# Mutating a nanobody against Cystatin-12

The target is Cystatin-12: MLWKSVLSVALIVLGIHDCSFKFLEIDKNEEEFAISVEHVVFHFNENQDDDFAYKFLRVRRSLRQKYTLKYLVDLEMGRTLCGKYDEDIDNCPLQEGPGERKVRCTYIVETEAWVTKFTILNSTCVQT

The starting nanobody, numbered sequentially along the chain: EVQVVESGGGLVQPGGSLRLSCAASGFSLHGSYFAVGWYRQAPGNQHERVAIILSSGRTFYPDSVKGRFTISRDNAKNTGYLQMNSLKSEDTAVYYCAAIDLLKWGVDYWGQGTQVTVSS

Modelled complex:
């Protein structure tokens, strides 16, 4: 009886705490997430040493931390034939064969609700 | 001088249509990773974003205007547009164009606003 009551209180507290910090799946077409995807693609290209631009391929995971404006953006990008300062990278062909290169990146971004501003809190990329 | 300037506002009856224009000068909407956003503000209220078009061409609208408002851009004319159809009295506001720099993360340039009044 006492053990069961203590376990129930502990589970409630842990559950509330977990919900407060958990990232939960959201619709990738949600406006703030879609904007964050475009930002992280531009950020990747600005901060990588490759002279070629990478373009968006697909979203792998789209998450938001409950009760916050923090997003987990998990996406794939591919190296194109265009330079990273060229216009209209989205219509540029991907490199194939020896020049083929793809990356998968996970970004944690925080938004400011009113002002369309995003801060990258964490990023991890691996070649795939 | 870098700026955006709105035009096309005015008085219209309920059910009418208006087309707003957002002319950029001193910079290129095409060459600079800009999104174009349209915002409105009625007296005593905060700004509400009523449309955005991303550099990719994707568009988003809140439920209050979805199906009635259409955002577009003409990069050759360096101009964004907001087509407003089936206007209602609650659409009465000052409408602002914003050029949003997607690399720097924010609204960089606001226009002075154009008044839209929907009244009999």
């Amino acid at each position: 009886m006492l053990w069961k009551s203590v376990l129930s209180v502990a589970l409630i507290v842990l559950g509330i705490h977990d919900c407060s910090f958990k990232f939960l799946e959201i619709d990738k077409n949600e406006e703030e997430f879609a904007i964050s995807v475009e930002h992280v693609v531009f950020h990747f290209n600005e901060n990588q040493d490759d002279d070629f631009a990478y373009k968006f391929l697909r979203v792998r995971r789209s998450l938001r931390q409950k009760y916050t404006l923090k997003y987990l953006v998990d996406l794939e990008m591919g190296r194109t034939l265009c330079g990273k300062y060229d216009e209209d990278i989205d219509n540029c062909p991907l490199q194939e064969g020896p020049g083929e290169r793809k990356v998968r990146c996970t970004y944690i971004v925080e938004t400011e609700a009113w002002v369309t501003k995003f801060t990258i809190l964490n990023s991890t990329c691996v070649q795939t | 001088e870098v700026q955006v300037v709105e035009s096309g506002g005015g008085l219209v009856q309920p059910g009418g249509s208006l087309r707003l224009s957002c002319a950029a000068s001193g910079f290129s909407l095409h060459g600079s990773y800009f999104a174009v956003g349209w915002y409105r503000q009625a007296p005593g209220n905060q700004h509400e974003r009523v449309a955005i078009i991303l550099s990719s061409g994707r568009t988003f609208y809140p439920d209050s205007v979805k199906g009635r408002f259409t955002i577009s851009r003409d990069n050759a004319k360096n101009t964004g547009y907001l087509q407003m159809n089936s206007l209602k009295s609650e659409d009465t506001a000052v409408y602002y164009c914003a050029a949003i720099d997607l690399l720097k993360w924010g609204v960089d340039y606001w226009g002075q606003g154009t008044q839209v009044t929907v009244s009999s």

All structures and binding outcomes here are computational predictions, and none comes from an experiment.

## Ser55Ala

Ser55Ala is expected to leave binding about as it is. The serine, in CDR2, hydrogen-bonds to Glu38 on a target helix. Alanine has no hydroxyl, but it reaches Glu38 through a backbone hydrogen bond and rests against the target's Phe42. That looks like an even trade, and the starting design remains the incumbent.

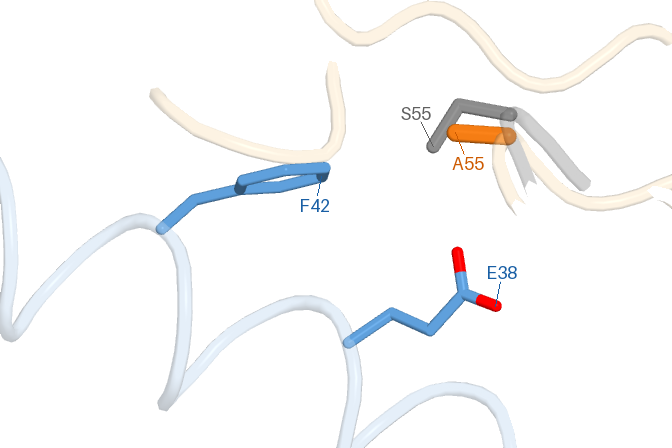
Ser55Ala beside target Glu38 and Phe42, with the old side chain in gray, the new one in orange and target residues in blue. Dashes in these pictures mark polar contacts in a single prediction; only those that persist from model to model count as bonds in the text.

## Arg58His

In predicted binding, the Arg58His mutant is severely impaired. Arg58 of CDR2 hydrogen-bonds to Asn29 in a target loop, and with histidine there the nanobody can no longer be placed reliably on the target. Histidine is shorter and mostly neutral, so it plausibly cannot match arginine's reach or its hydrogen-bonding geometry.

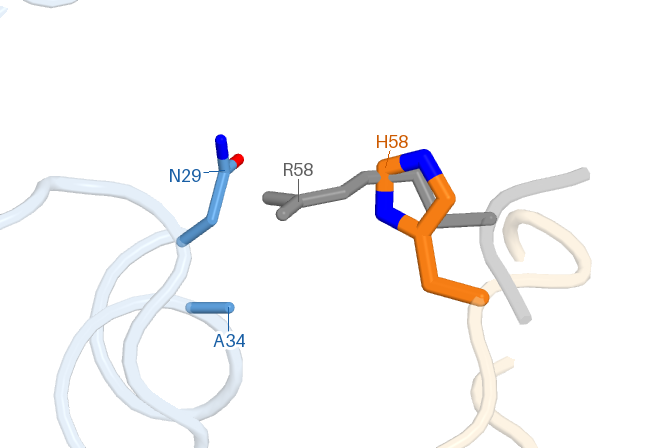
Arg58His with target residues Asn29 and Ala34.

## Gly31Asp

One would expect the Gly31Asp mutant to bind more weakly than the incumbent. This CDR1 glycine only grazes the target's Glu87, part of an acidic loop that includes Asp86 and Asp88. The mutant gives no trustworthy complex to inspect, but a new carboxylate there could be repelled, and CDR1 may also miss the backbone freedom of glycine.

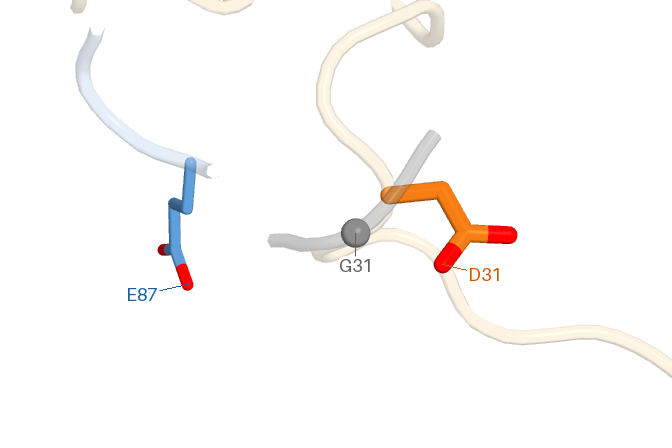
Gly31Asp and the target's Glu87.

## Ser56His

Ser56His probably leaves the nanobody binding less tightly, by the prediction. Ser56, in CDR2, is another hydrogen-bond partner of target Glu38. How the mutant would sit is uncertain, so I can only infer that an imidazole ring is too bulky for a spot where a small hydroxyl meets the carboxylate.

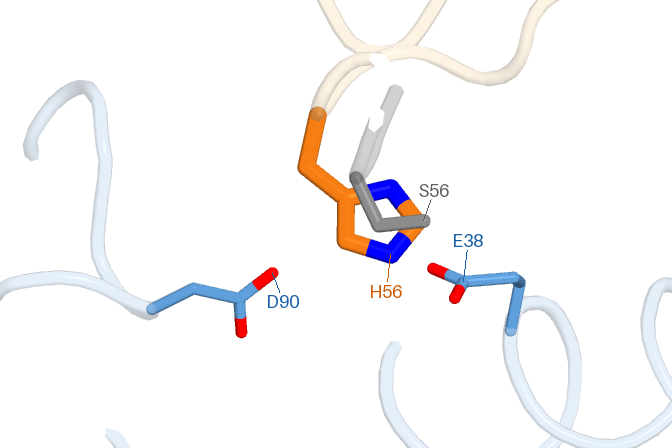
Ser56His with Glu38 and Asp90 of the target.

## Ile52Gln

Ile52Gln is expected to weaken binding greatly. The CDR2 isoleucine lies against the target's Glu31, whose side chain offers nonpolar carbons as well as a charged tip. With glutamine, no dependable binding mode emerges. A likely reason is that a flexible polar group pays to shed its water and fills this space less well than a branched hydrocarbon.

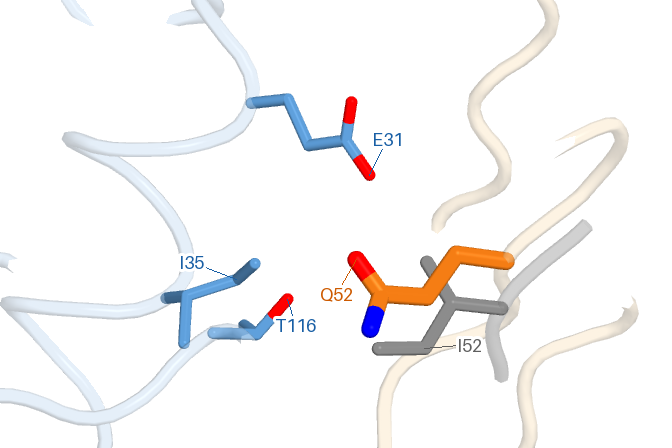
Ile52Gln among target residues Glu31, Ile35 and Thr116.

## Gly106Leu

As far as computed binding goes, the Gly106Leu mutant is impaired. Gly106 in CDR3 just brushes target Thr116, and the leucine version has no well-defined position on the target. There may be too little room for a side chain, or the loop may need a conformation that glycine adopts more easily. The starting design is still the incumbent.

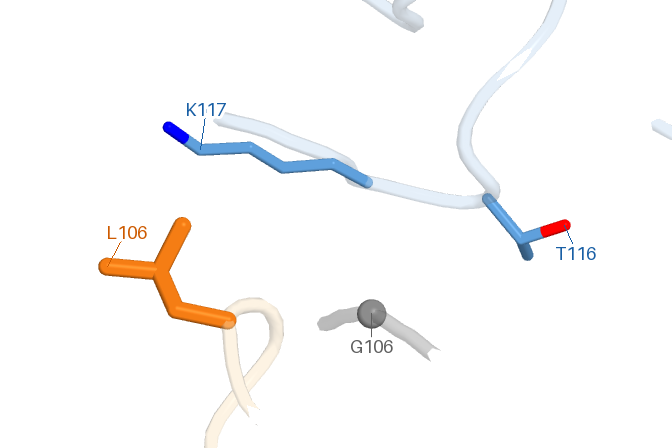
Gly106Leu laid onto the earlier design's pose, with target Thr116 and Lys117.

## Val107Glu

The Val107Glu mutant would be expected to bind more tightly than the incumbent, and it takes over that role. Neither valine nor glutamate at this CDR3 position keeps up any contact with the target, so direct interactions don't explain the gain. The nanobody's nearby Trp105 does pick up packing against target Thr116, which suggests an indirect effect on how the loop sits.

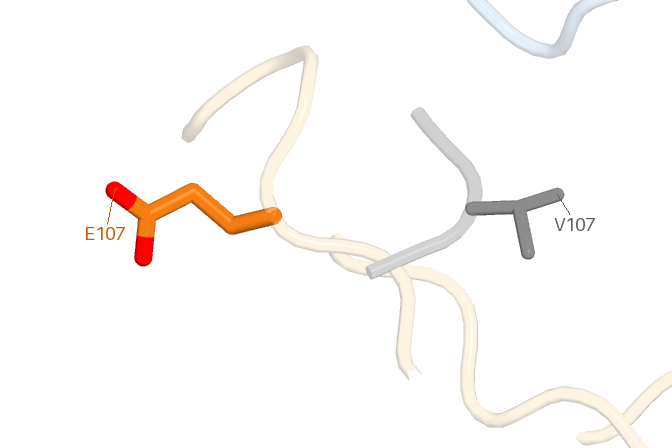
Val107Glu with the old binder laid onto the new pose and no target residue near enough to draw.

## Ser32Trp

Ser32Trp, added to the Glu107 design, is predicted to loosen its hold on the target. The CDR1 serine makes glancing contact with target Phe42, while tryptophan, for all its size, finds no lasting partner. Over in CDR3, Trp105 loses both its packing against target His39 and a hydrogen bond to the backbone of target Phe118. The added bulk seems to disturb that loop without contributing anything itself.

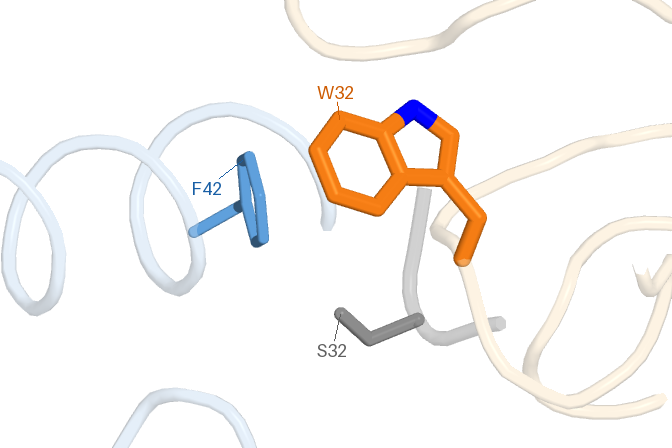
Ser32Trp and the target's Phe42.

## Trp105Phe

Trp105Phe is expected to improve binding. In the incumbent, this CDR3 tryptophan nestles against the target's His39, Thr116, Lys117 and Phe118, and hydrogen-bonds to the Phe118 backbone. Phenylalanine gives up the hydrogen bond but keeps the same packing partners. My reading is that the smaller ring fits more comfortably between helix and strand, and that fit matters more here than the polar contact. Phe105 is carried forward with Glu107.

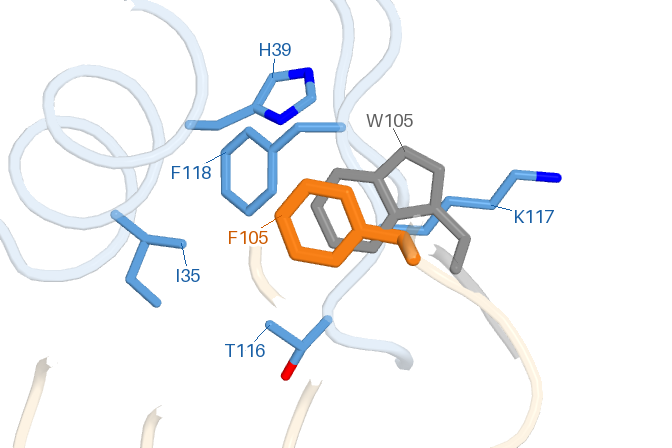
Trp105Phe with target Ile35, His39, Thr116, Lys117 and Phe118.

## Tyr33Asn

Modelled binding is impaired in the Tyr33Asn mutant. Both side chains at this CDR1 position lean on the target's Phe42, so the identity of the partner doesn't account for the difference. Presumably a short amide is a poorer match for an exposed phenyl ring than the broad aromatic surface of tyrosine. Tyr33 stays.

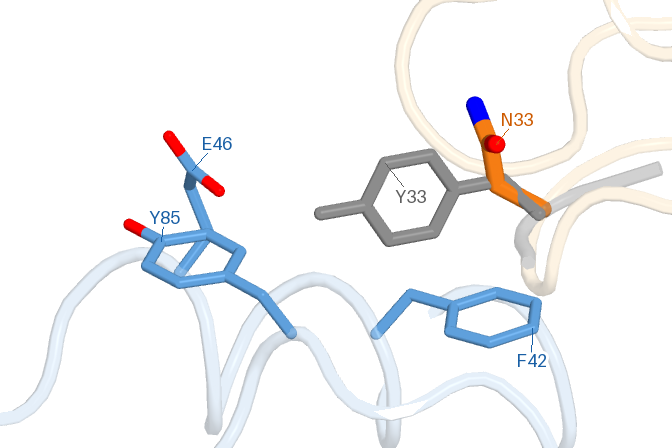
Tyr33Asn with Phe42, Glu46 and Tyr85 of the target.

## Ile52Lys

One would expect the Ile52Lys mutant to bind far more weakly than the incumbent. In the current complex, Ile52 of CDR2 makes only light contact with target Glu31 and Ile35. Lysine could in principle pair with that glutamate, yet the mutant yields no convincing arrangement. Taken with the glutamine result, this suggests that the position needs a hydrophobic side chain, perhaps as much to support the nanobody's own binding surface as to touch the target.

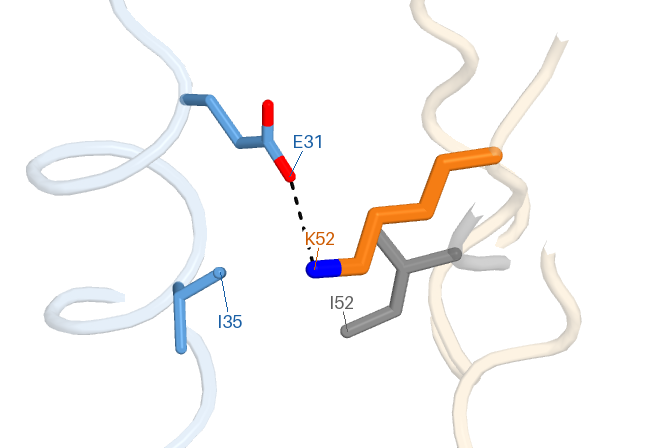
Ile52Lys beside target Glu31 and Ile35.

## Leu103Val

Leu103Val likely leaves the nanobody with a much weaker predicted grip. From CDR3, leucine spans Phe42, His43 and Glu46 along the target helix, whereas valine reaches only Phe42. Valine is a carbon shorter and branches next to the backbone, so hydrophobicity alone appears insufficient where the side chain has to cover a turn of helix.

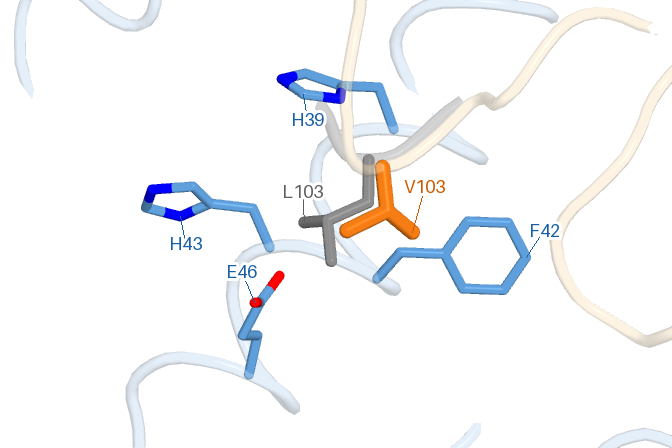
Leu103Val with target His39, Phe42, His43 and Glu46.

## Thr59Gln

Thr59Gln is expected to leave binding essentially unchanged. Although its CDR2 neighbours Arg58 and Phe60 belong to the interface, neither threonine nor glutamine at position 59 engages the target consistently. A swap between polar side chains that lack a partner would reasonably matter little, and the incumbent keeps its threonine.

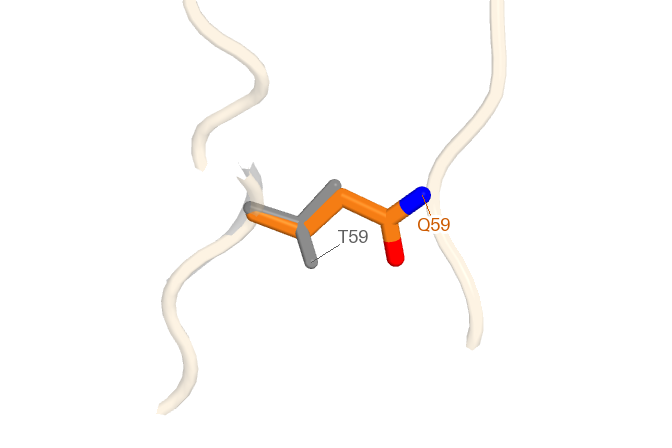
Thr59Gln, with no target residue close enough to be shown.

## Ser28Arg

In predicted binding, the Ser28Arg mutant is improved. The CDR1 serine hydrogen-bonds to target Glu87, and arginine both lies against that residue and forms a salt bridge with it. A long, positive side chain suits this acidic loop, apparently enough to outweigh the loss of the hydrogen bond between the nanobody's Ser55 and target Glu38. This mutant becomes the incumbent.

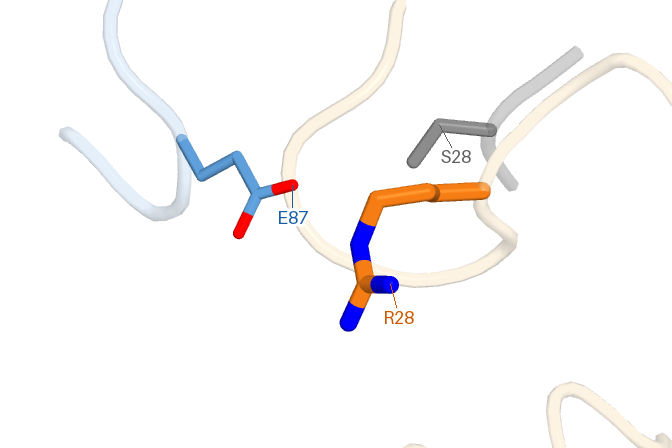
Ser28Arg and the target's Glu87.

## Arg58Tyr

Compared with the incumbent, one would expect the Arg58Tyr mutant to bind more weakly. The hydrogen bond from this CDR2 position to target Asn29 disappears, and tyrosine establishes nothing stable in its place. The nanobody's Arg28 also stops packing against target Glu87. As with histidine, a rigid ring seems a poor substitute for a flexible chain ending in a guanidinium group, and Arg58 is retained.

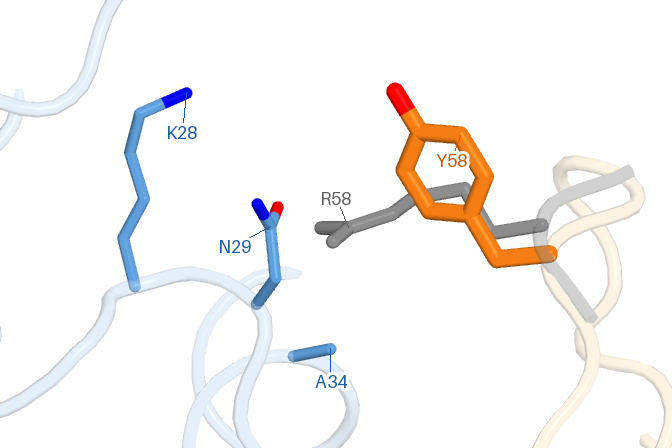
Arg58Tyr with target Lys28, Asn29 and Ala34.

## Ser28Arg/Trp105Phe/Val107Glu

The best design overall combines these three mutations: EVQVVESGGGLVQPGGSLRLSCAASGFRLHGSYFAVGWYRQAPGNQHERVAIILSSGRTFYPDSVKGRFTISRDNAKNTGYLQMNSLKSEDTAVYYCAAIDLLKFGEDYWGQGTQVTVSS

It is predicted to bind far better than the starting nanobody, with moderate confidence in the modelled interface.

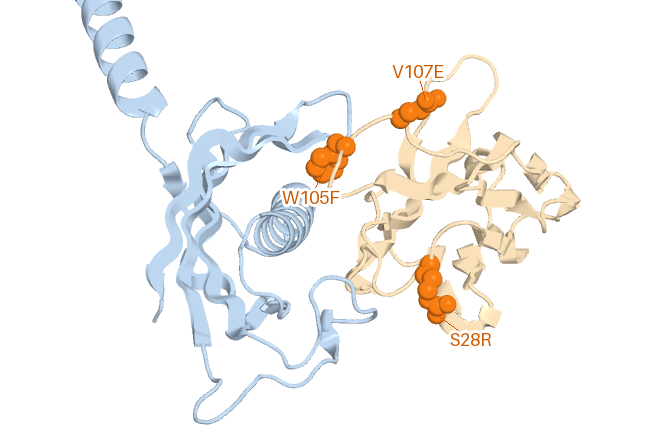
The whole final complex, with the target in pale blue, the nanobody in pale orange and the side chains of Ser28Arg/Trp105Phe/Val107Glu as orange spheres.

## What Cystatin-12 wants from a binder

The predictions favor well-fitted nonpolar side chains along the target's helix and the neighbouring strand. The nanobody's Tyr33, Leu102 and Leu103 gather around target Phe42, with tyrosine preferred to asparagine at 33 and leucine strongly preferred to valine at 103. At nanobody position 105, phenylalanine does better than tryptophan against target His39 and Thr116 through Phe118. The nanobody's Leu54, Phe60 and Ile100 add further packing, and its framework Arg49 forms a salt bridge with target Glu31, though these positions, like Leu102, are not varied here.

Around that core, the predictions favor specific polar partners: arginine at 28 for target Glu87, arginine at 58 for target Asn29, and a small hydrogen-bonding residue at 56 for target Glu38. They also prefer glutamate to valine at 107, despite the lack of a steady contact. Nanobody position 55 accepts serine or alanine, and 59 threonine or glutamine.

In the binder, the predictions argue against polar or charged replacements for Ile52, rings in place of Arg58, a shorter side chain at 103, an acid at 31 beside the target's acidic loop, and added bulk at 32, 56 or 106. Several of these positions hardly touch the target, so sparse contact is no assurance that a residue is free to change.